# Substitutions in a minibinder against a Wohlfahrtiimonas DUF2750 protein

The target was a DUF2750 domain-containing protein from Wohlfahrtiimonas.

Target sequence: MDQLQILQPFSDWVSDVLVDIPDETVAYVFNIYEENDAYLVDITGTSTFDASCEDWTDDINWDSGNEMFIIPKENFEGDWEEIHDAIAEALEALMDAEGELADALCDSDAVAVGFIDGELEIIWQEE

Starting binder sequence: PTRAERLRESLARLENFFEYTMAQIQAQIDAIDASTDPAERARLEQLLAMYPRRRGYHVAKMLRRIAAQ

Backbone model:
Amino acid sequence: MDQLQILQPFSDWVSDVLVDIPDETVAYVFNIYEENDAYLVDITGTSTFDASCEDWTDDINWDSGNEMFIIPKENFEGDWEEIHDAIAEALEALMDAEGELADALCDSDAVAVGFIDGELEIIWQEE
Amino acid sequence: PTRAERLRESLARLENFFEYTMAQIQAQIDAIDASTDPAERARLEQLLAMYPRRRGYHVAKMLRRIAAQ
């Protein structure tokens, strides 16, 4: 689905905000928020990870700051499930690429995505 | 420590984290000359306005987990 070609702007945004990460940060969550006219994405970094539950998502020690990724609803065809899948696919493509950004995300215990009030999807996890 | 005790400590740290982060955004807003960069100031104000909701989602989730203990 060519949902406004979000991979490149998404990758640029992640590259801009994934800075000043504490040494203690071991996992990341890409949080999706729904507003009246847009979907918004931010990133939280956590100091713990435990694949058996979602409690680790509460141990926030870093976030992406004041810049959010914004997807206006007028620019996106689809509902919340389709935006979740689009972000997850873009993130997977970003992490499969070669480069410092992919290396930084893969140097974690896990990377996850989900609406803040929905189910979490772990899209990458260190073996 | 019990799970409930760990969760209460995490909630306190999360509250401090969001409070500090919101203060940092406000400081950036306060430093911007609105006559020369009104678009950036408006962008930051919009983003700051989202932080009470971000915090609220995380806090509500943690309170539900604590109550289930």

All structures and binding effects described here were computed, and only experiments could confirm them.

## Trial 1: Tyr51Arg

Tyr51, in the binder's second helix, formed a hydrogen bond with target Asp63. Introducing Tyr51Arg lowered the predicted affinity, so the starting binder remained the parent sequence, the one on which substitutions were built.

The variant could not be placed reliably on the target. Arginine can pair with aspartate, but a complementary charge was apparently not enough among these neighboring residues.

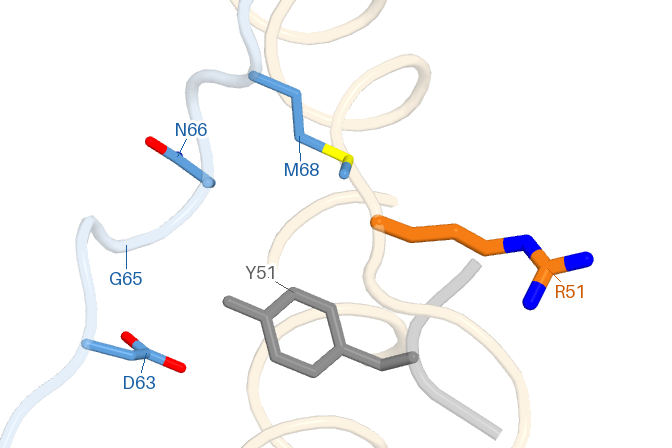
Tyr51Arg overlaid on the parent's pose near target Asp63, Gly65, Asn66 and Met68, with the old side chain in gray, the new one in orange and target residues in blue. Here and below, any dashes link polar atoms that lie close in one sampled model; the text goes by what most predictions agree on, which may be fewer bonds.

## Trial 2: Arg43Asn

Binder Arg43, also in the second helix, only grazed target Asn66 and Glu67. With Arg43Asn, the binder was predicted to hold the target about as tightly as the parent sequence, which was kept.

Asn43 still brushed target Asn66. The arginine probably lay too far toward the edge of the interface for its charge to matter much.

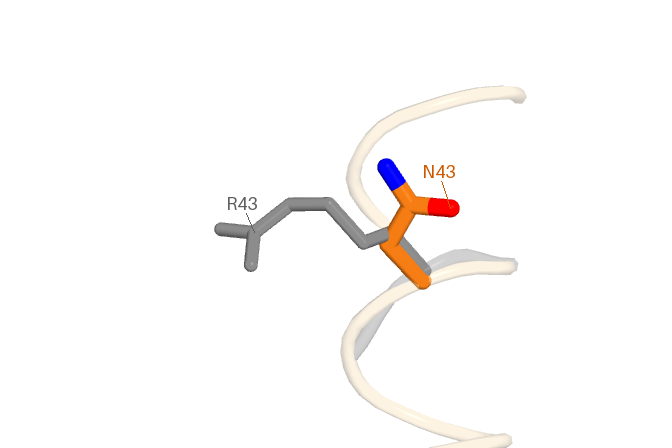
Arg43Asn, with the parent binder overlaid on the new pose and no target residue close enough to be drawn.

## Trial 3: Arg65Trp

Near the end of the second helix, binder Arg65 formed salt bridges with target Asp55 and Asp58, lay against Glu54 and hydrogen-bonded to its backbone. Modeling suggested that, upon Arg65Trp, the binder lost affinity for the target. The substitution was dropped.

No dependable pose emerged. A bulky, uncharged indole cannot form salt bridges and may have fitted poorly on this acidic helical patch.

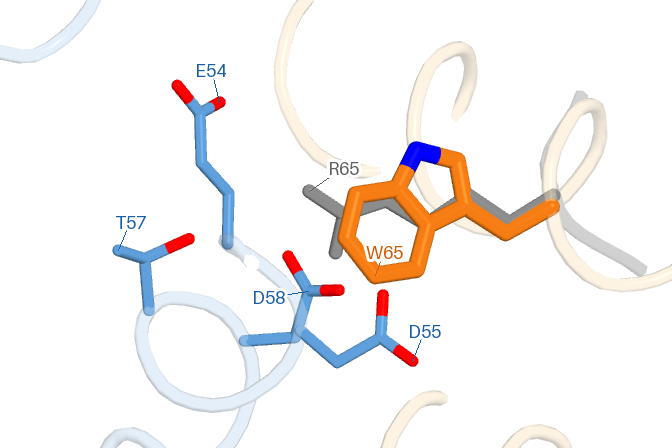
Arg65Trp overlaid on the parent's pose beside target Glu54, Asp55, Thr57 and Asp58.

## Trial 4: Arg65His

This substitution put histidine in place of the same arginine facing target Glu54, Asp55 and Asp58. The Arg65His variant was expected to bind about as well as the parent sequence and was not adopted.

Its placement was uncertain, so contacts could not explain the tie. Histidine is compact, polar and usually neutral, which suggested that a full positive charge was not essential here.

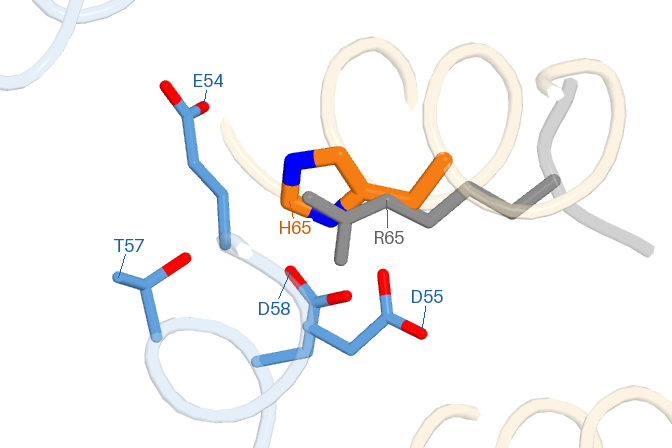
Arg65His beside target Glu54, Asp55, Thr57 and Asp58.

## Trial 5: Gln28Ile

Gln28, in the binder's first helix, had no lasting contact with the target. When Gln28Ile was tried, modeled binding dropped, and glutamine stayed.

The variant had no reliable pose, and the contacts offered no explanation. An indirect effect on the binder's own helices was possible.

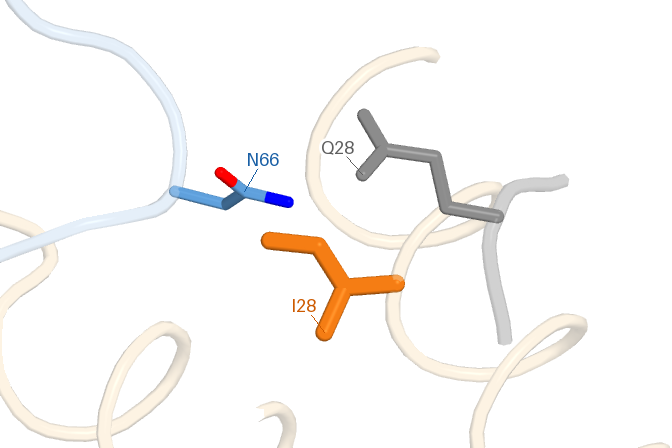
Gln28Ile overlaid on the parent's pose, with target Asn66.

## Trial 6: Arg65Tyr

Binder Arg65, still paired with target Asp55 and Asp58, was changed to tyrosine. Introducing Arg65Tyr reduced the computed affinity, leaving the parent sequence unchanged.

The new contacts could not be assigned with confidence. Since tyrosine and tryptophan both fell behind while histidine tied, the acidic patch seemed to tolerate a small polar ring better than a large aromatic one.

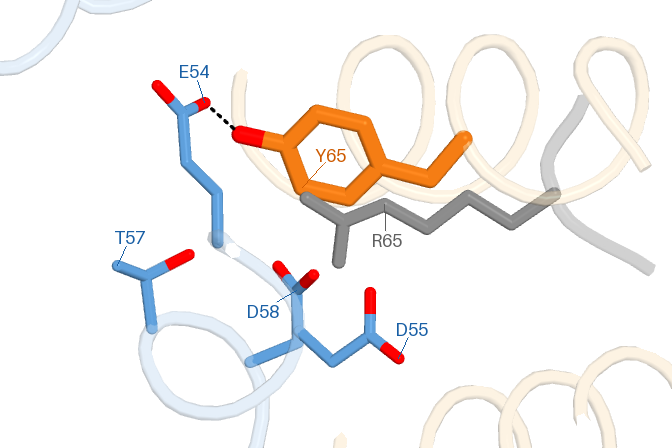
Arg65Tyr beside target Glu54, Asp55, Thr57 and Asp58.

## Trial 7: Met62Ile

Met62, in the binder's second helix, rested against target Asp58. With Met62Ile, the binder was predicted to bind far more tightly, and this variant became the parent sequence.

Ile62 also rested against Asp58, while binder Lys61 lost its salt bridge to that residue, so the contacts alone did not account for the gain. Isoleucine is branched and less flexible than methionine, and it may have filled the space more snugly or given up less freedom on binding.

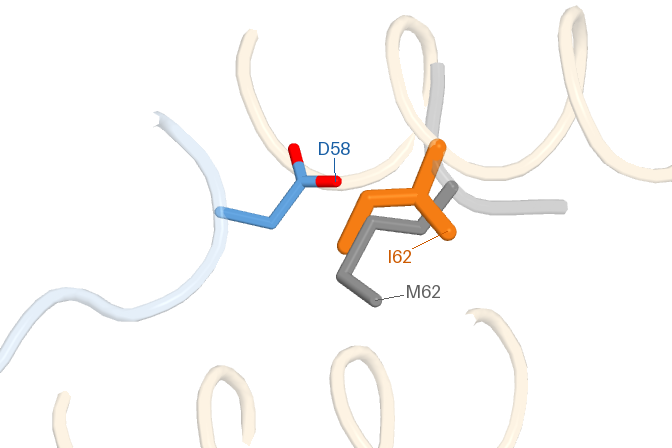
Met62Ile next to target Asp58.

## Trial 8: Arg3Glu

At the start of the first helix, binder Arg3 formed a salt bridge with target Asp55. Modeling suggested that Arg3Glu cost the binder affinity, and arginine was retained.

Glu3 put a negative charge close to Asp55. Binder Arg6 took over the salt bridge, Arg54 paired with target Asp63, and Arg64 met target Asp117. However, binder Leu7 left Asp55, Ser10 lost its hydrogen bond to target Asp59, and Arg65 no longer lay against target Glu54. The new contacts apparently did not make up for losing the original pairing and the contacts around it.

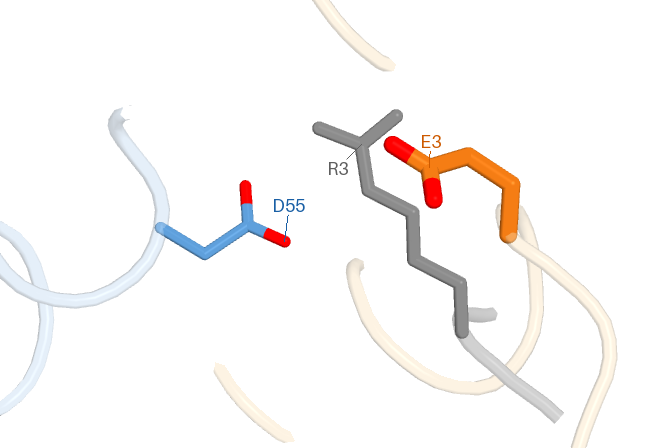
Arg3Glu next to target Asp55.

## Trial 9: Leu7Lys

Binder Leu7, one helical turn beyond Arg3, leaned on target Asp55. The Leu7Lys variant was expected to bind far less tightly than the parent sequence and was set aside.

No trustworthy pose was obtained. Although lysine could in principle pair with the aspartate, leucine's nonpolar bulk may have mattered more, either against the target or between the binder's helices.

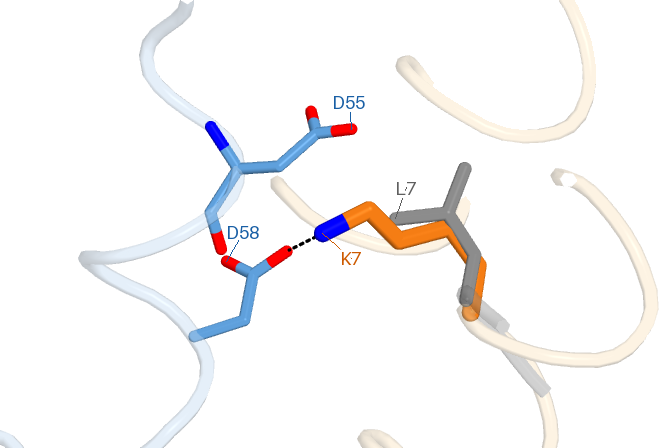
Leu7Lys near target Asp55 and Asp58.

## Trial 10: Leu14Phe+Arg53Ser+Arg54Gly

In the binder's first helix, Leu14 touched target Ile60. In the second, Arg53 paired with target Glu35, while Arg54 paired with target Asp42 and lay against Met68. When Leu14Phe+Arg53Ser+Arg54Gly was tried, modeled binding fell steeply, and none of the substitutions was kept.

The complex was too uncertain to interpret. Lost salt bridges, crowding by phenylalanine and a helix loosened by glycine were all plausible causes, but the trial could not separate them.

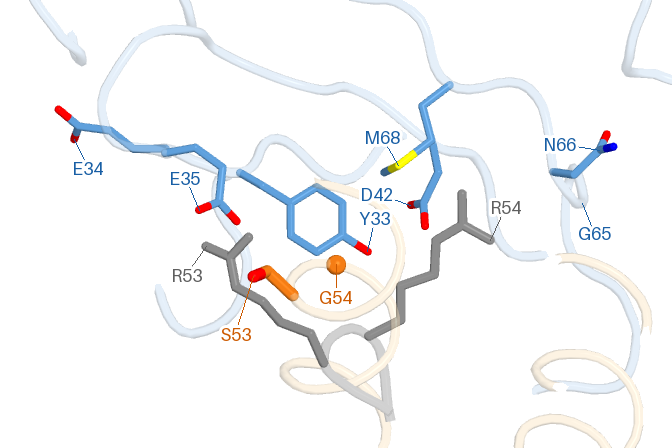
Arg53Ser and Arg54Gly near target residues including Tyr33, Glu35, Asp42 and Met68.

## Trial 11: Phe17Gln

Phe17, in the binder's first helix, lay across target Ile60, Asn61, Trp62 and Asp63, where a loop runs into a strand. Introducing Phe17Gln greatly lowered the predicted affinity, so the parent sequence stood.

The variant found no well-defined position on the target. A flexible polar amide probably could not replace the broad, flat surface of the ring.

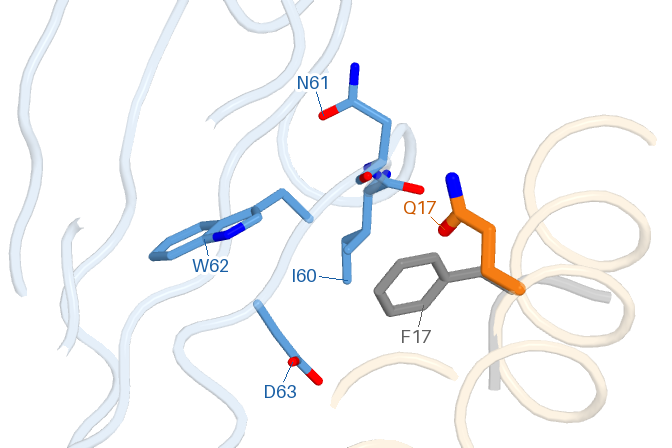
Phe17Gln overlaid on the parent's pose against target Ile60, Asn61, Trp62 and Asp63.

## Trial 12: Phe17Tyr

This substitution added a hydroxyl to the same ring, which spanned target Ile60 through Asp63. With Phe17Tyr, the binder was predicted to bind more tightly, and the substitution joined Met62Ile in the parent sequence.

Tyr17 stayed against Ile60, Asn61 and Trp62 and formed hydrogen bonds to both the backbone and side chain of Asp63. Binder Arg54 also gained a salt bridge to Asp63 and lost its contact with target Met68. The gain likely came from preserving the aromatic surface while adding a polar tip where partners were within reach.

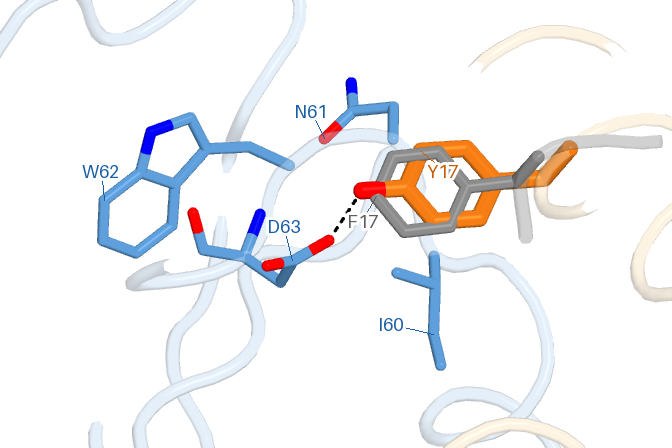
Phe17Tyr against target Ile60, Asn61, Trp62 and Asp63.

## Trial 13: Arg3Leu

Binder Arg3 still formed its salt bridge with target Asp55. Modeling suggested that, upon Arg3Leu, the binder lost a great deal of affinity. The substitution was rejected.

Leu3 made no persistent contact with the target. As with Arg3Glu, binder Arg6 paired with Asp55 and Leu7 lost contact with it. Because a neutral replacement also suffered, the loss of arginine itself seemed important, beyond any repulsion from glutamate.

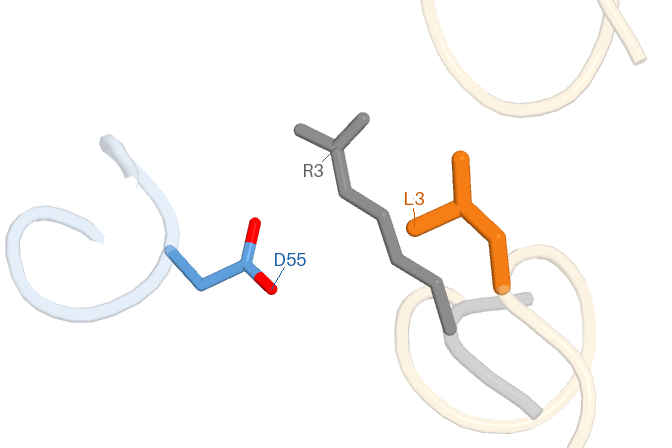
Arg3Leu near target Asp55.

## Trial 14: Tyr17Val

Binder Tyr17 covered target Ile60, Asn61 and Trp62 and hydrogen-bonded to Asp63. The Tyr17Val variant was expected to bind much more weakly than the parent sequence, so tyrosine stayed.

Its pose was unresolved. Valine is hydrophobic but short, and it has no hydroxyl. Together with the glutamine result, this suggested that the position needed the reach and shape of an aromatic ring.

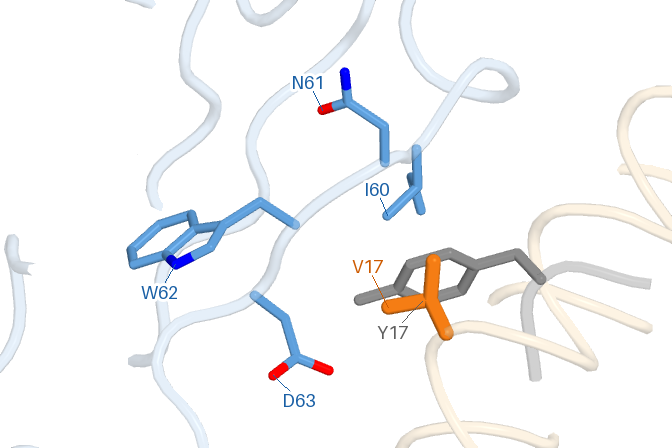
Tyr17Val near target Ile60, Asn61, Trp62 and Asp63.

## Trial 15: Met22Glu+Tyr51Arg+Arg54Leu

Binder Met22, in the first helix, had no regular target partner. Binder Tyr51 touched and hydrogen-bonded to target Asp63, while Arg54 formed salt bridges with target Asp42 and Asp63, lay against Gly65 and hydrogen-bonded to its backbone. When Met22Glu+Tyr51Arg+Arg54Leu was tried, modeled binding rose, and all three entered the parent sequence.

Glu22 made no stable target contact. Arg51 formed a salt bridge with Asp63, and Leu54 only skimmed target Tyr33, Asp42, Gly65 and Met68. Binder Tyr57 gained a hydrogen bond to target Glu35.

Tyr51Arg alone had been unfavorable in trial 1. Removing Arg54, a turn away, may have relieved crowding of positive charges and freed Asp63 for Arg51. The parent sequence had also changed at positions 17 and 62, however, and no single substitution could be credited.

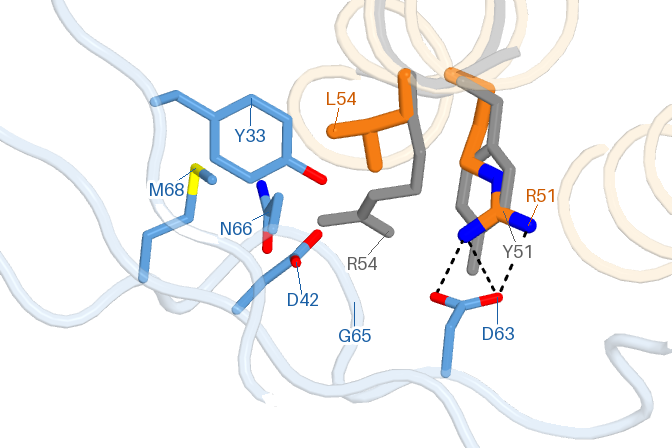
Tyr51Arg and Arg54Leu among target Tyr33, Asp42, Asp63, Gly65, Asn66 and Met68.

## Trial 16: Leu14Val

Binder Leu14 sat against target Ile60. Introducing Leu14Val left the predicted affinity about the same, and leucine was kept.

Val14 touched target Asp58 instead, as did binder Ser10, while Leu7 lost contact with target Asp55. The smaller aliphatic side chain appeared to trade one set of contacts for another of similar value.

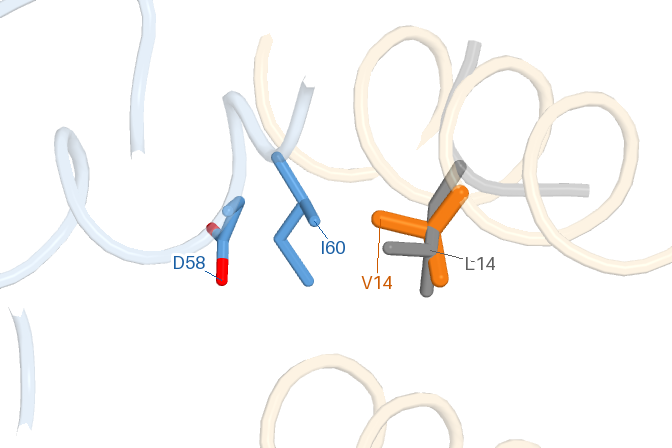
Leu14Val near target Asp58 and Ile60.

## Trial 17: Arg3Glu+Pro52Ile+Arg55His

Binder Arg3 paired with target Asp55, whereas Pro52 and Arg55, in the binder's second helix, had no consistent target contacts. With Arg3Glu+Pro52Ile+Arg55His, the binder was predicted to bind far more loosely, and the parent sequence was retained.

None of the new residues engaged the target steadily, and the pose shifted. Binder Arg13 now paired with target Asp55 and lay against it and Asp58, but binder Leu7, Leu14 and Tyr17 lost contact with target Asp55, Ile60 and Asn61, respectively. The loss agreed with the other replacements of Arg3, although the accompanying substitutions may have contributed.

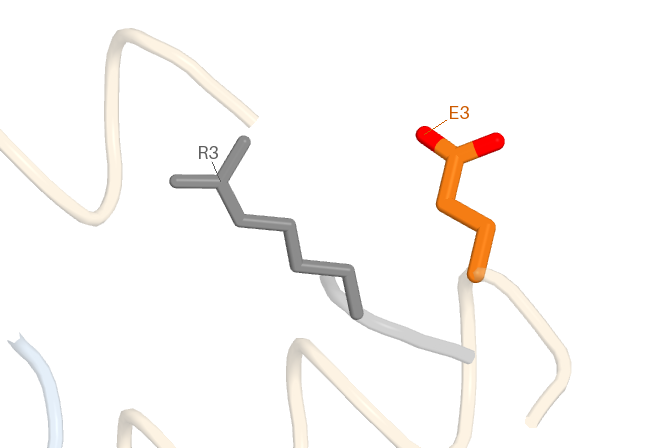
Arg3Glu, with the parent binder overlaid on the new pose and no target residue close enough to be drawn.

## The resulting binder

The best design came from trial 15 and carried Phe17Tyr+Met22Glu+Tyr51Arg+Arg54Leu+Met62Ile. It was predicted to bind far better than the starting binder, with a confidently modeled interface.

Final binder sequence: PTRAERLRESLARLENYFEYTEAQIQAQIDAIDASTDPAERARLEQLLAMRPRLRGYHVAKILRRIAAQ

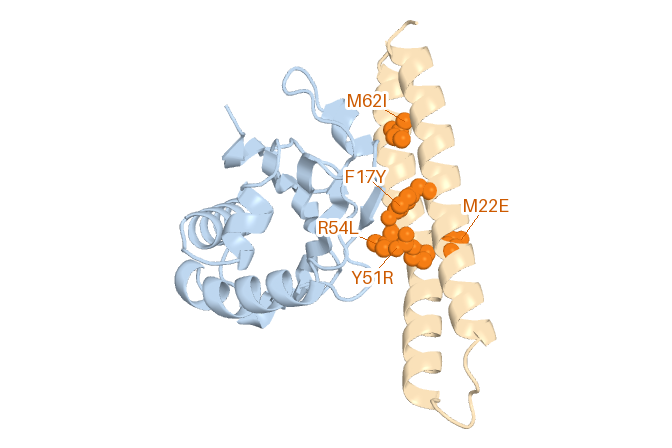
The whole final complex, with the target in pale blue, the binder in pale orange and side chains that differ from the start as orange spheres.

## What the predictions favored

The predictions favored a binder that met this acidic surface with well-placed arginines and fitted nonpolar or aromatic side chains along target Asp55 through Trp62. In the first helix, that meant Arg3 and Leu7 at target Asp55, leucine or valine at position 14, and an aromatic ring at position 17, preferably tyrosine for its hydrogen bonds to target Asp63.

In the second helix, isoleucine was strongly preferred to methionine at position 62, against target Asp58. Position 65 suited arginine and tolerated histidine. Arg51, paired with target Asp63, was favored only in the design that also carried Glu22 and Leu54. Binder Arg53 at target Glu35, Tyr57 at target Tyr33 and Ile116, and His58 at target Ile60 also lined the interface, though none was tested alone.

The predictions argued against removing the charge at position 3 or the ring at 17, and against lysine at 7, isoleucine at 28, a large aromatic at 65 or the combination Leu14Phe+Arg53Ser+Arg54Gly. A positive charge near a target aspartate did not by itself improve predicted binding, and its value appeared to depend on side-chain shape and neighboring residues.